Client: Which surface of the target does this nanobody cover?

Consultant: It covers a helix face and the neighbouring strand edge of a recombinase family protein from Eubacteriales. All structures and binding effects here are computed predictions, not laboratory measurements.

Client: Here is the target sequence: MEQRRGAWIYCAIDAPDDTHDTLKEQFKQLIDYADQMELEVVGSSSDVGAKPLWERNGFRQFVNQVQKGSVKVLLIMNRNCLSRSSMQLARVQILQESHGVRVYSPMEGEIGFSH

And the starting nanobody: QVQLVESGGGLVQAGGSLRLSCAASGSTFLVLKWGWYRQAPGKQRELVAAIKNSGKTKYADSVKGRFTISRDNAKNTVYLQMNSLKPGDTAVYYCNLELIFNGLRQTYWGQGTQVTVSS

The two are predicted to dock like this:
Amino acid sequence: MEQRRGAWIYCAIDAPDDTHDTLKEQFKQLIDYADQMELEVVGSSSDVGAKPLWERNGFRQFVNQVQKGSVKVLLIMNRNCLSRSSMQLARVQILQESHGVRVYSPMEGEIGFSH
Amino acid sequence: QVQLVESGGGLVQAGGSLRLSCAASGSTFLVLKWGWYRQAPGKQRELVAAIKNSGKTKYADSVKGRFTISRDNAKNTVYLQMNSLKPGDTAVYYCNLELIFNGLRQTYWGQGTQVTVSS
């Protein structure tokens, strides 16, 4: 009998600050999505601004938990929460493949990073 | 750290009402879910009511229609309004909080408050 997979909720916006409570709204939707998917929420983090992914404190928290083996699912609102850089997305694909991490969005379903 | 303090318990006659409160204090955190559990002597602790971050609620069948869970996010407080109390509601009631603190999910329990319903 399989236990619930550990999920990380990652909220992000490109803006330098969150003057419209967008991060709170993302969190609310993503926690509901995790419940619908019967996932065990391990934690959550957030970032503002368009820094490269591995320079973002919140994204690094996610990576740390993946490396510890506690997180197998990443929940984001959409692809743009990560990066527009093909090089950064290729690094995400490597992380996904090496640790068995899957990425889901309530707007897009399962997100793949093939190529 | 986070500390939970329950209040509002006591002795009440059958058919009466009580309102339980549970306030969280300590560091800044994001609430995932509040819960009220109860445990009668010799029995397992059981869920009474829960309210998720979304506002969605869940109740044990034995209390539906009689108990109402609510919260005040500004005060980091959850409430349980208990109406039409029955002797079978006699138990120690525990507040439960699931939260995100420093990025990670954590679970906290209160010390419990006694509710006694006399017939």

How do they meet?

Consultant: I number each chain sequentially, without an antibody scheme. On the helix, binder L32 in CDR1 rests against target F27 and I31, while K52 in CDR2 forms a salt bridge with target D35. CDR3 follows the strand: binder G103 and R105 make backbone hydrogen bonds to target S44 and V42, and R105 also pairs with target E40. Binder I100 covers target G43 and S44, and binder L104 lies against target W8 and Q65.

Client: What does the first trial, G103S in CDR3, do?

Consultant: It is predicted to boost binding and becomes the current lead. Serine keeps the backbone bond to target S44, while its side chain touches target W8 and hydrogen-bonds to Q61, which probably explains the gain.

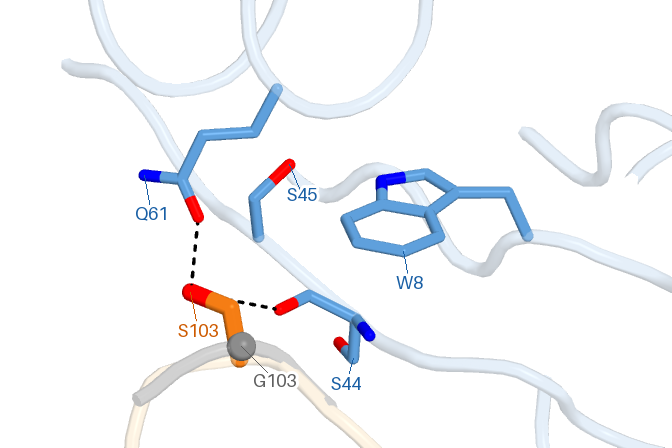
G103S beside target W8, S44 and Q61, with the old side chain gray, the new one orange and target residues blue. Throughout, dashed lines are the polar contacts of just the one model drawn; the text counts only contacts that most of the models share.

Client: And R105Y, further along CDR3?

Consultant: Predicted affinity decreases, so arginine stays. Tyrosine preserves the contacts with target V42 but loses a hydrogen bond to the V41 backbone. It also removes a positive charge near target E40, which may contribute.

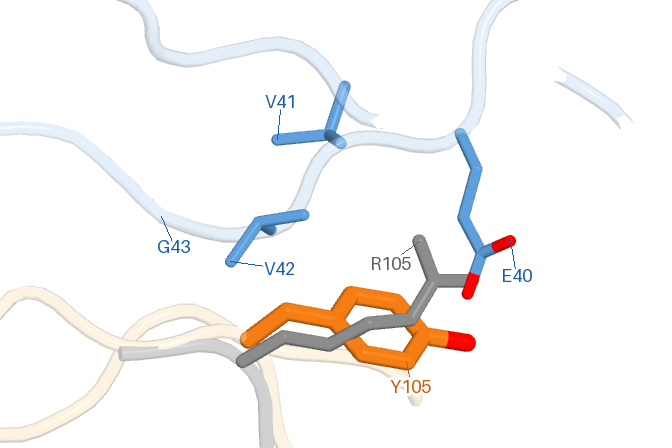
R105Y beside target E40, V41 and V42.

Client: What about K52Q in CDR2?

Consultant: The modelled interaction gets stronger, and the mutation joins G103S in the current lead. Glutamine exchanges the salt bridge with target D35 for a hydrogen bond. Binder L32 and N53 gain contact with target F27, and binder S54 bonds to target D32, suggesting that the loops settle better against the helix.

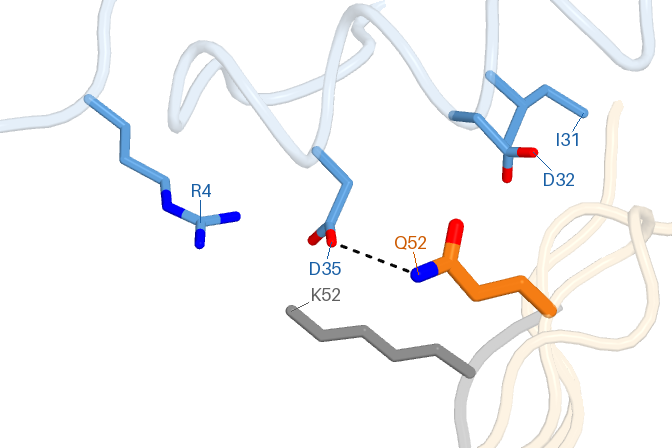
K52Q near target I31, D32 and D35.

Client: How does L30V/L32I/R105K fare, spanning CDR1 and CDR3?

Consultant: It is predicted to be deleterious and is dropped. Valine still touches target F27 and lysine still pairs with target E40, but binder positions 32 and 105 both leave target V41. Binder F101 gains helix contacts while N53, S54 and S103 lose contacts. No single mutation can be blamed.

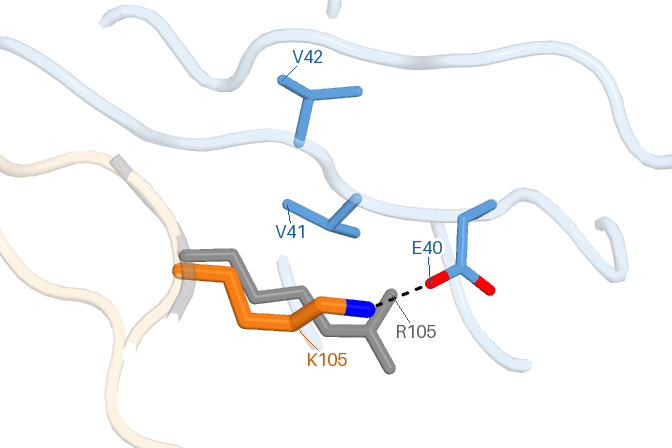
R105K beside target E40, V41 and V42.

Client: What happens with N53H in CDR2?

Consultant: It is predicted to diminish binding, so asparagine stays. Where asparagine touches target F27, histidine also reaches K28 and I31, but binder Q52 no longer rests against target D35. The larger ring may gain surface at its neighbour's expense.

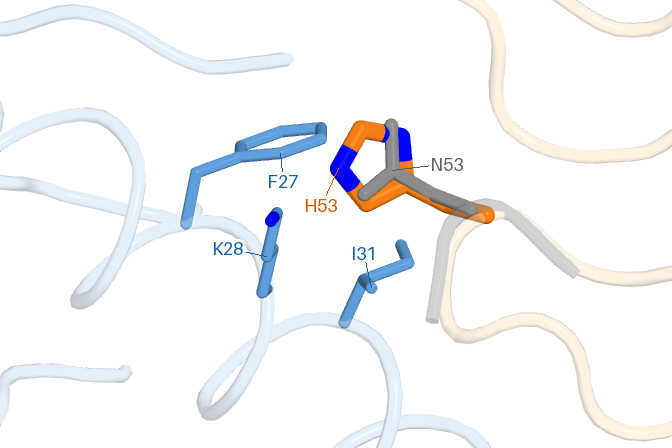
N53H near target F27, K28 and I31.

Client: And L104N in CDR3?

Consultant: Predicted affinity decreases sharply, and leucine is retained. Leucine lies against target W8 and Q65, whereas the variant cannot be placed reliably on the target. A small polar amide is probably a poor partner for the tryptophan ring.

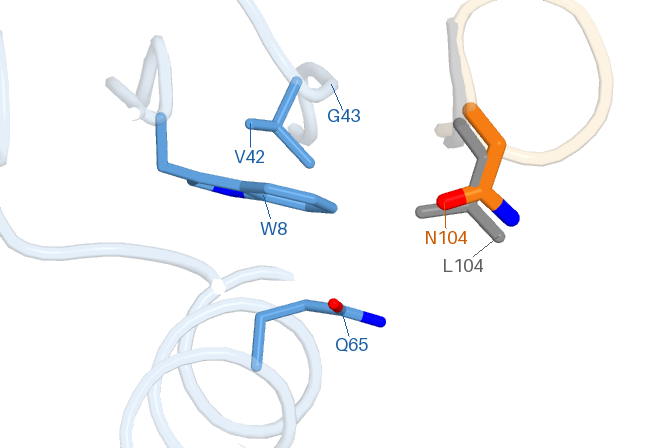
L104N with target W8, V42 and Q65.

Client: What about N53Y/S54Y/S103I?

Consultant: The modelled interaction gets much weaker, and the set is discarded. Isoleucine keeps the backbone bond to target S44 but loses serine's contacts with W8 and Q61. Both CDR2 tyrosines reach target I31, yet that loop's hydrogen bonds to target D32 and D35 disappear. Trading polar bonds for bulk seems costly, though the effects cannot be separated.

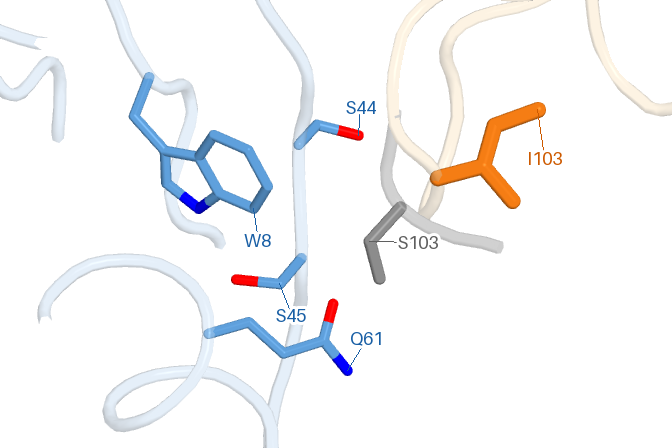
S103I beside target W8, S44 and Q61.

Client: How does L104R compare with the current lead?

Consultant: It is predicted to be strongly deleterious and is not kept. Arginine still touches target W8 and now hydrogen-bonds to Q65, but binder L32 and N53 lose target F27. A charge may be unwelcome where leucine offers a nonpolar surface.

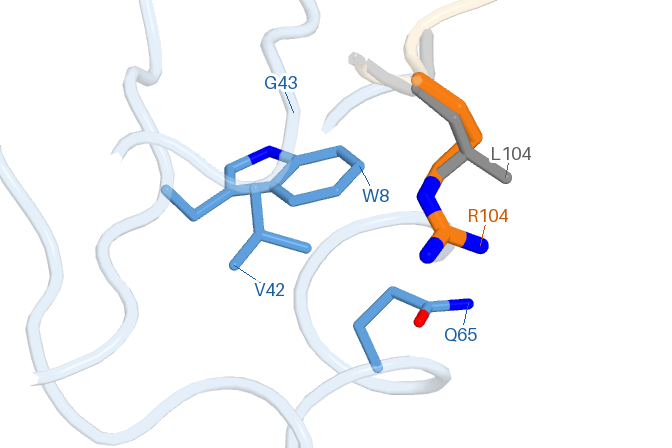
L104R with target W8, V42 and Q65.

Client: And Q52K/L99A/R105Q?

Consultant: Together they are predicted to be neutral, so the current lead stands. Lysine restores the salt bridge to target D35, while glutamine gives up the one to target E40 but keeps the V42 backbone bond. The helix contacts that accompany Q52 vanish, and binder position 99 has no lasting target contact either way. Opposing effects may cancel.

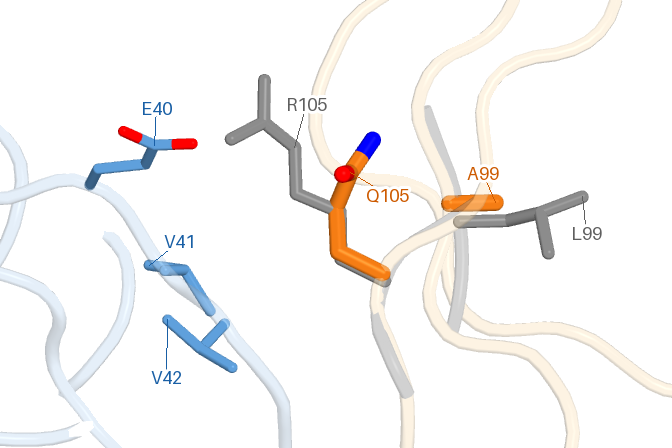
R105Q and L99A, with target E40, V41 and V42.

Client: What does Q52N/N53L/L104S do?

Consultant: It is predicted to diminish binding greatly and is set aside. The original residues touch target D35, F27, W8 and Q65, but the variant has no trustworthy bound arrangement to compare. Losing binder L104 is a plausible cause, given L104N, although the CDR2 mutations may contribute.

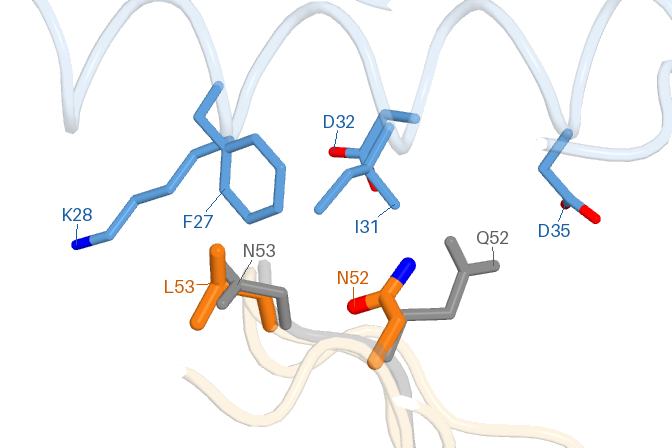
N53L and Q52N, with the variant laid onto the earlier design's pose, near target F27, I31 and D35.

Client: What about T28I/N53H/R105K, one mutation in each loop?

Consultant: Predicted affinity increases, and all three enter the current lead. Position 53 trades target F27 for I31 and a hydrogen bond to D32. Lysine keeps the salt bridge to target E40 and bonds to the V41 backbone. Binder position 28 makes no stable contact, but its neighbours F29 and L30 gain helix contacts, while a few contacts elsewhere lapse. Since N53H alone is predicted to be deleterious, its effect may depend on its surroundings.

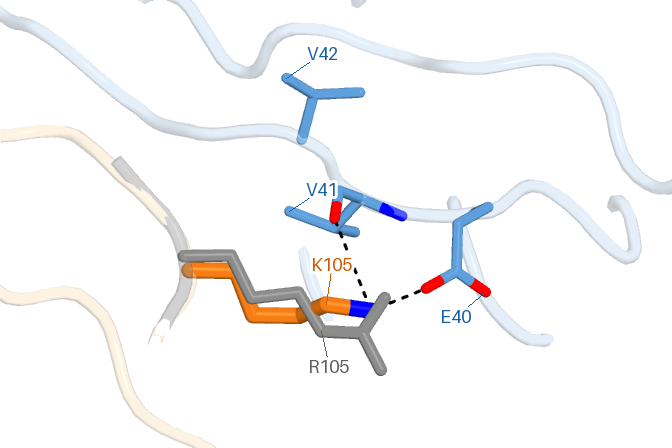
R105K with target E40, V41 and V42.

Client: And L30I in CDR1?

Consultant: This is predicted to be beneficial and is carried forward. Leucine touches target F27 and K28; isoleucine adds K24, although binder F29 loses its hold on target K24 and F27. Branching nearer the backbone may fit better against the aromatic ring and the lysines' hydrocarbon stems.

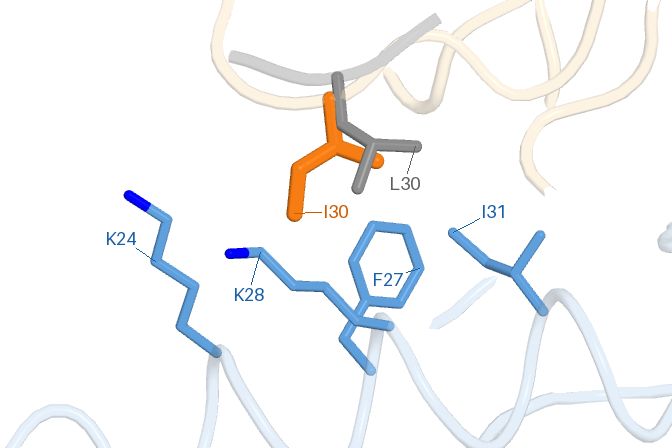
L30I beside target K24, F27 and K28.

Client: How does I30L/I100Y/L104F fare?

Consultant: The modelled interaction gets far weaker, so none is kept. No dependable pose emerges. The set reverses the preceding gain, enlarges binder I100 where it meets target F27, G43 and S44, and changes the partner of target W8. Crowding is possible, but no contacts establish it.

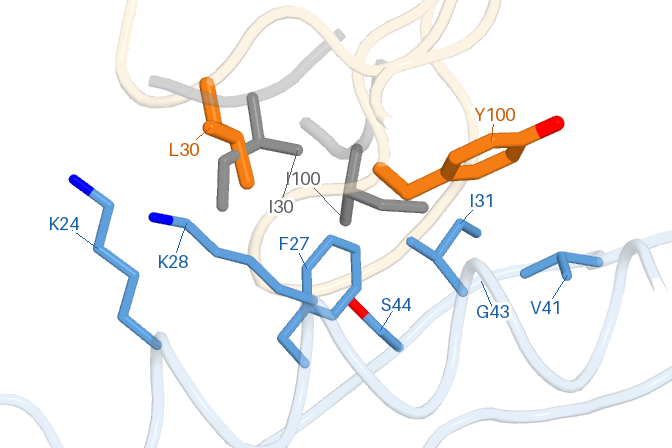
I100Y and I30L with target K24, F27, G43 and S44.

Client: What does L104N do in the current lead?

Consultant: Again predicted affinity decreases steeply, and leucine stays. Leucine sits against target W8, whereas asparagine only grazes that ring and the nearby target V42, G43 and Q65. This supports a need for substantial nonpolar surface here.

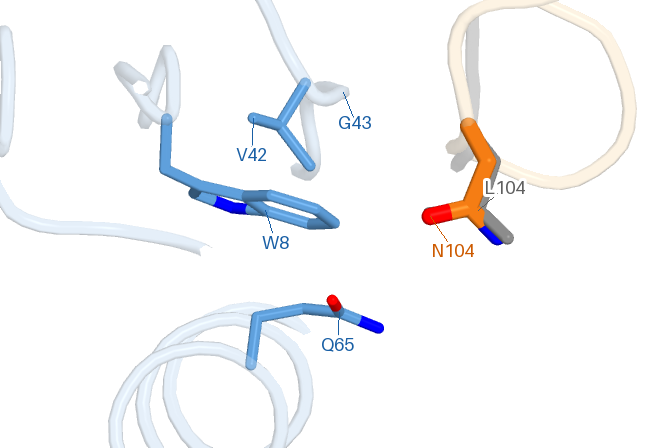
L104N near target W8, V42, G43 and Q65.

Client: And L104Y?

Consultant: It is predicted to be neutral, leaving the current lead unchanged. Tyrosine maintains contact with target W8 and adds packing and a hydrogen bond with Q65. Its uncharged ring apparently substitutes for leucine, with no net reward for the extra bond.

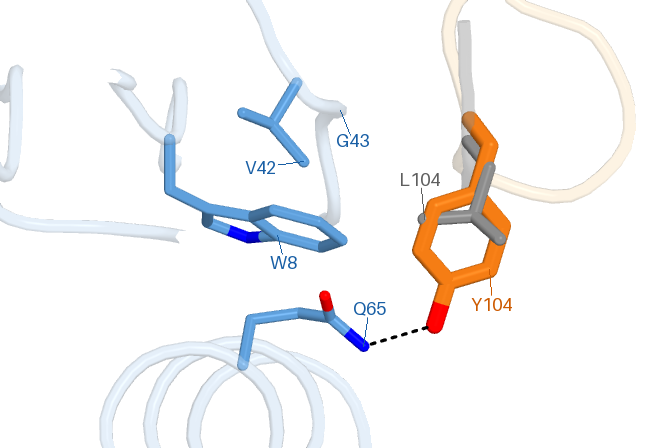
L104Y beside target W8 and Q65.

Client: What about I30T/L32Q/S54N, across CDR1 and CDR2?

Consultant: The combination is predicted to be highly deleterious and is dropped. Threonine retains target F27 but loses K24 and K28, and glutamine retains target I31 but loses V41. Position 54 shifts its hydrogen bonding from target D32 to D35. Making two hydrophobic residues polar is a likely cost, though this trial isolates neither.

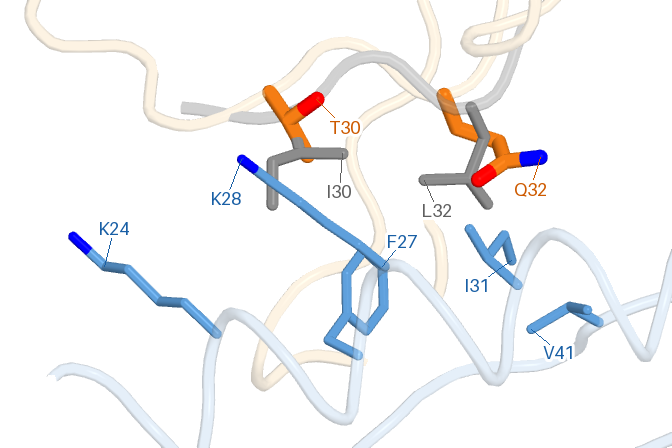
I30T and L32Q with target K24, F27, K28, I31 and V41.

Client: What happens with the reversion S103G?

Consultant: It is predicted to diminish binding markedly, so serine remains. Glycine keeps the backbone bond to target S44 but has no side chain for W8 or Q61. Binder I30 and H53 also lose helix contacts, suggesting that serine helps position the wider interface.

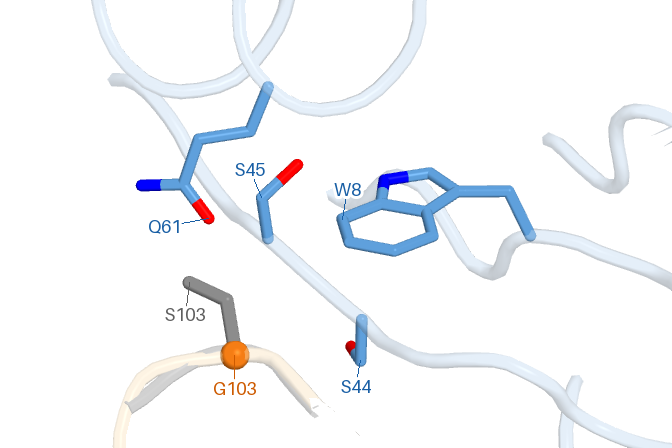
S103G beside target W8, S44 and Q61.

Client: And I30L/H53N/S103G, three reversions together?

Consultant: The modelled interaction gets weaker, and the current lead holds. Position 30 loses target K24 and K28, position 53 loses target K28 and D32, and glycine again gives up target W8 and Q61. Binder L32 and L104 regain target F27 and Q65, respectively, which may be why the loss is milder than with S103G alone.

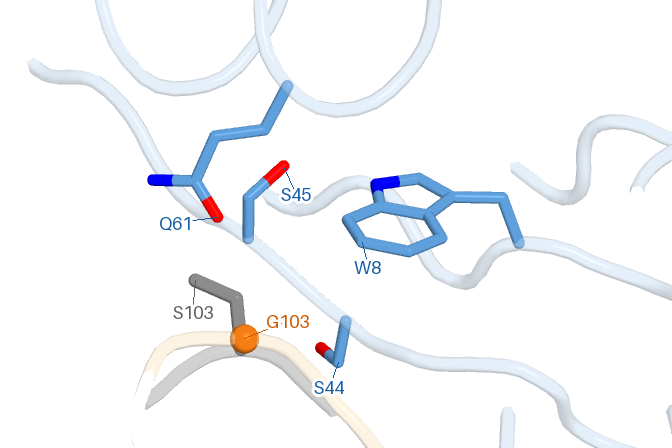
S103G with target W8, S44, S45 and Q61.

Client: What does H53E do in CDR2?

Consultant: Predicted affinity decreases, so histidine stays. Glutamate touches target F27 instead of K28 and I31, and lacks histidine's hydrogen bond to target D32. Repulsion from that aspartate is a reasonable explanation, even though binder Q52 now bonds to it.

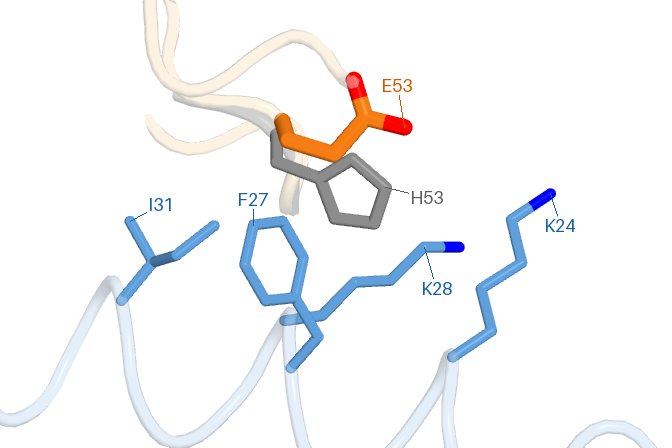
H53E, with the old binder laid onto the new pose, near target F27, K28 and I31.

Client: Which design comes out best overall?

Consultant: The one carrying T28I/L30I/K52Q/N53H/G103S/R105K. Its predicted binding is far stronger than the starting design's, and its interface is modelled with confidence.

Its sequence is: QVQLVESGGGLVQAGGSLRLSCAASGSIFIVLKWGWYRQAPGKQRELVAAIQHSGKTKYADSVKGRFTISRDNAKNTVYLQMNSLKPGDTAVYYCNLELIFNSLKQTYWGQGTQVTVSS

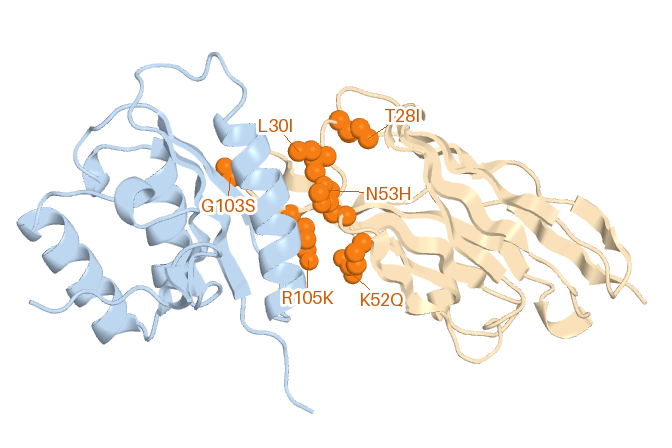
The whole final complex, with the target pale blue, the binder pale orange and side chains that differ from the start as orange spheres.

Client: So what does this target want from a binder?

Consultant: Along the strand, the predictions favor a CDR3 whose backbone pairs with target V42 and S44, with serine at 103 to reach target W8 and Q61. They favor a sizeable, uncharged side chain at 104, leucine or tyrosine, against target W8. Binder I100 spans strand and helix. Lysine or arginine at 105 complements target E40, although that salt bridge is not shown to be essential.

On the helix, they favor isoleucine at binder position 30 and glutamine at 52 beside target D35. Leucine at 32 and histidine at 53 also fit, though the evidence for leucine comes from combined mutations and histidine depends on context. They disfavor asparagine or arginine at 104, glycine at 103, tyrosine at 105 and glutamate at 53, along with combinations that make the CDR1 contacts polar or replace small hydrogen-bonding residues with bulky ones.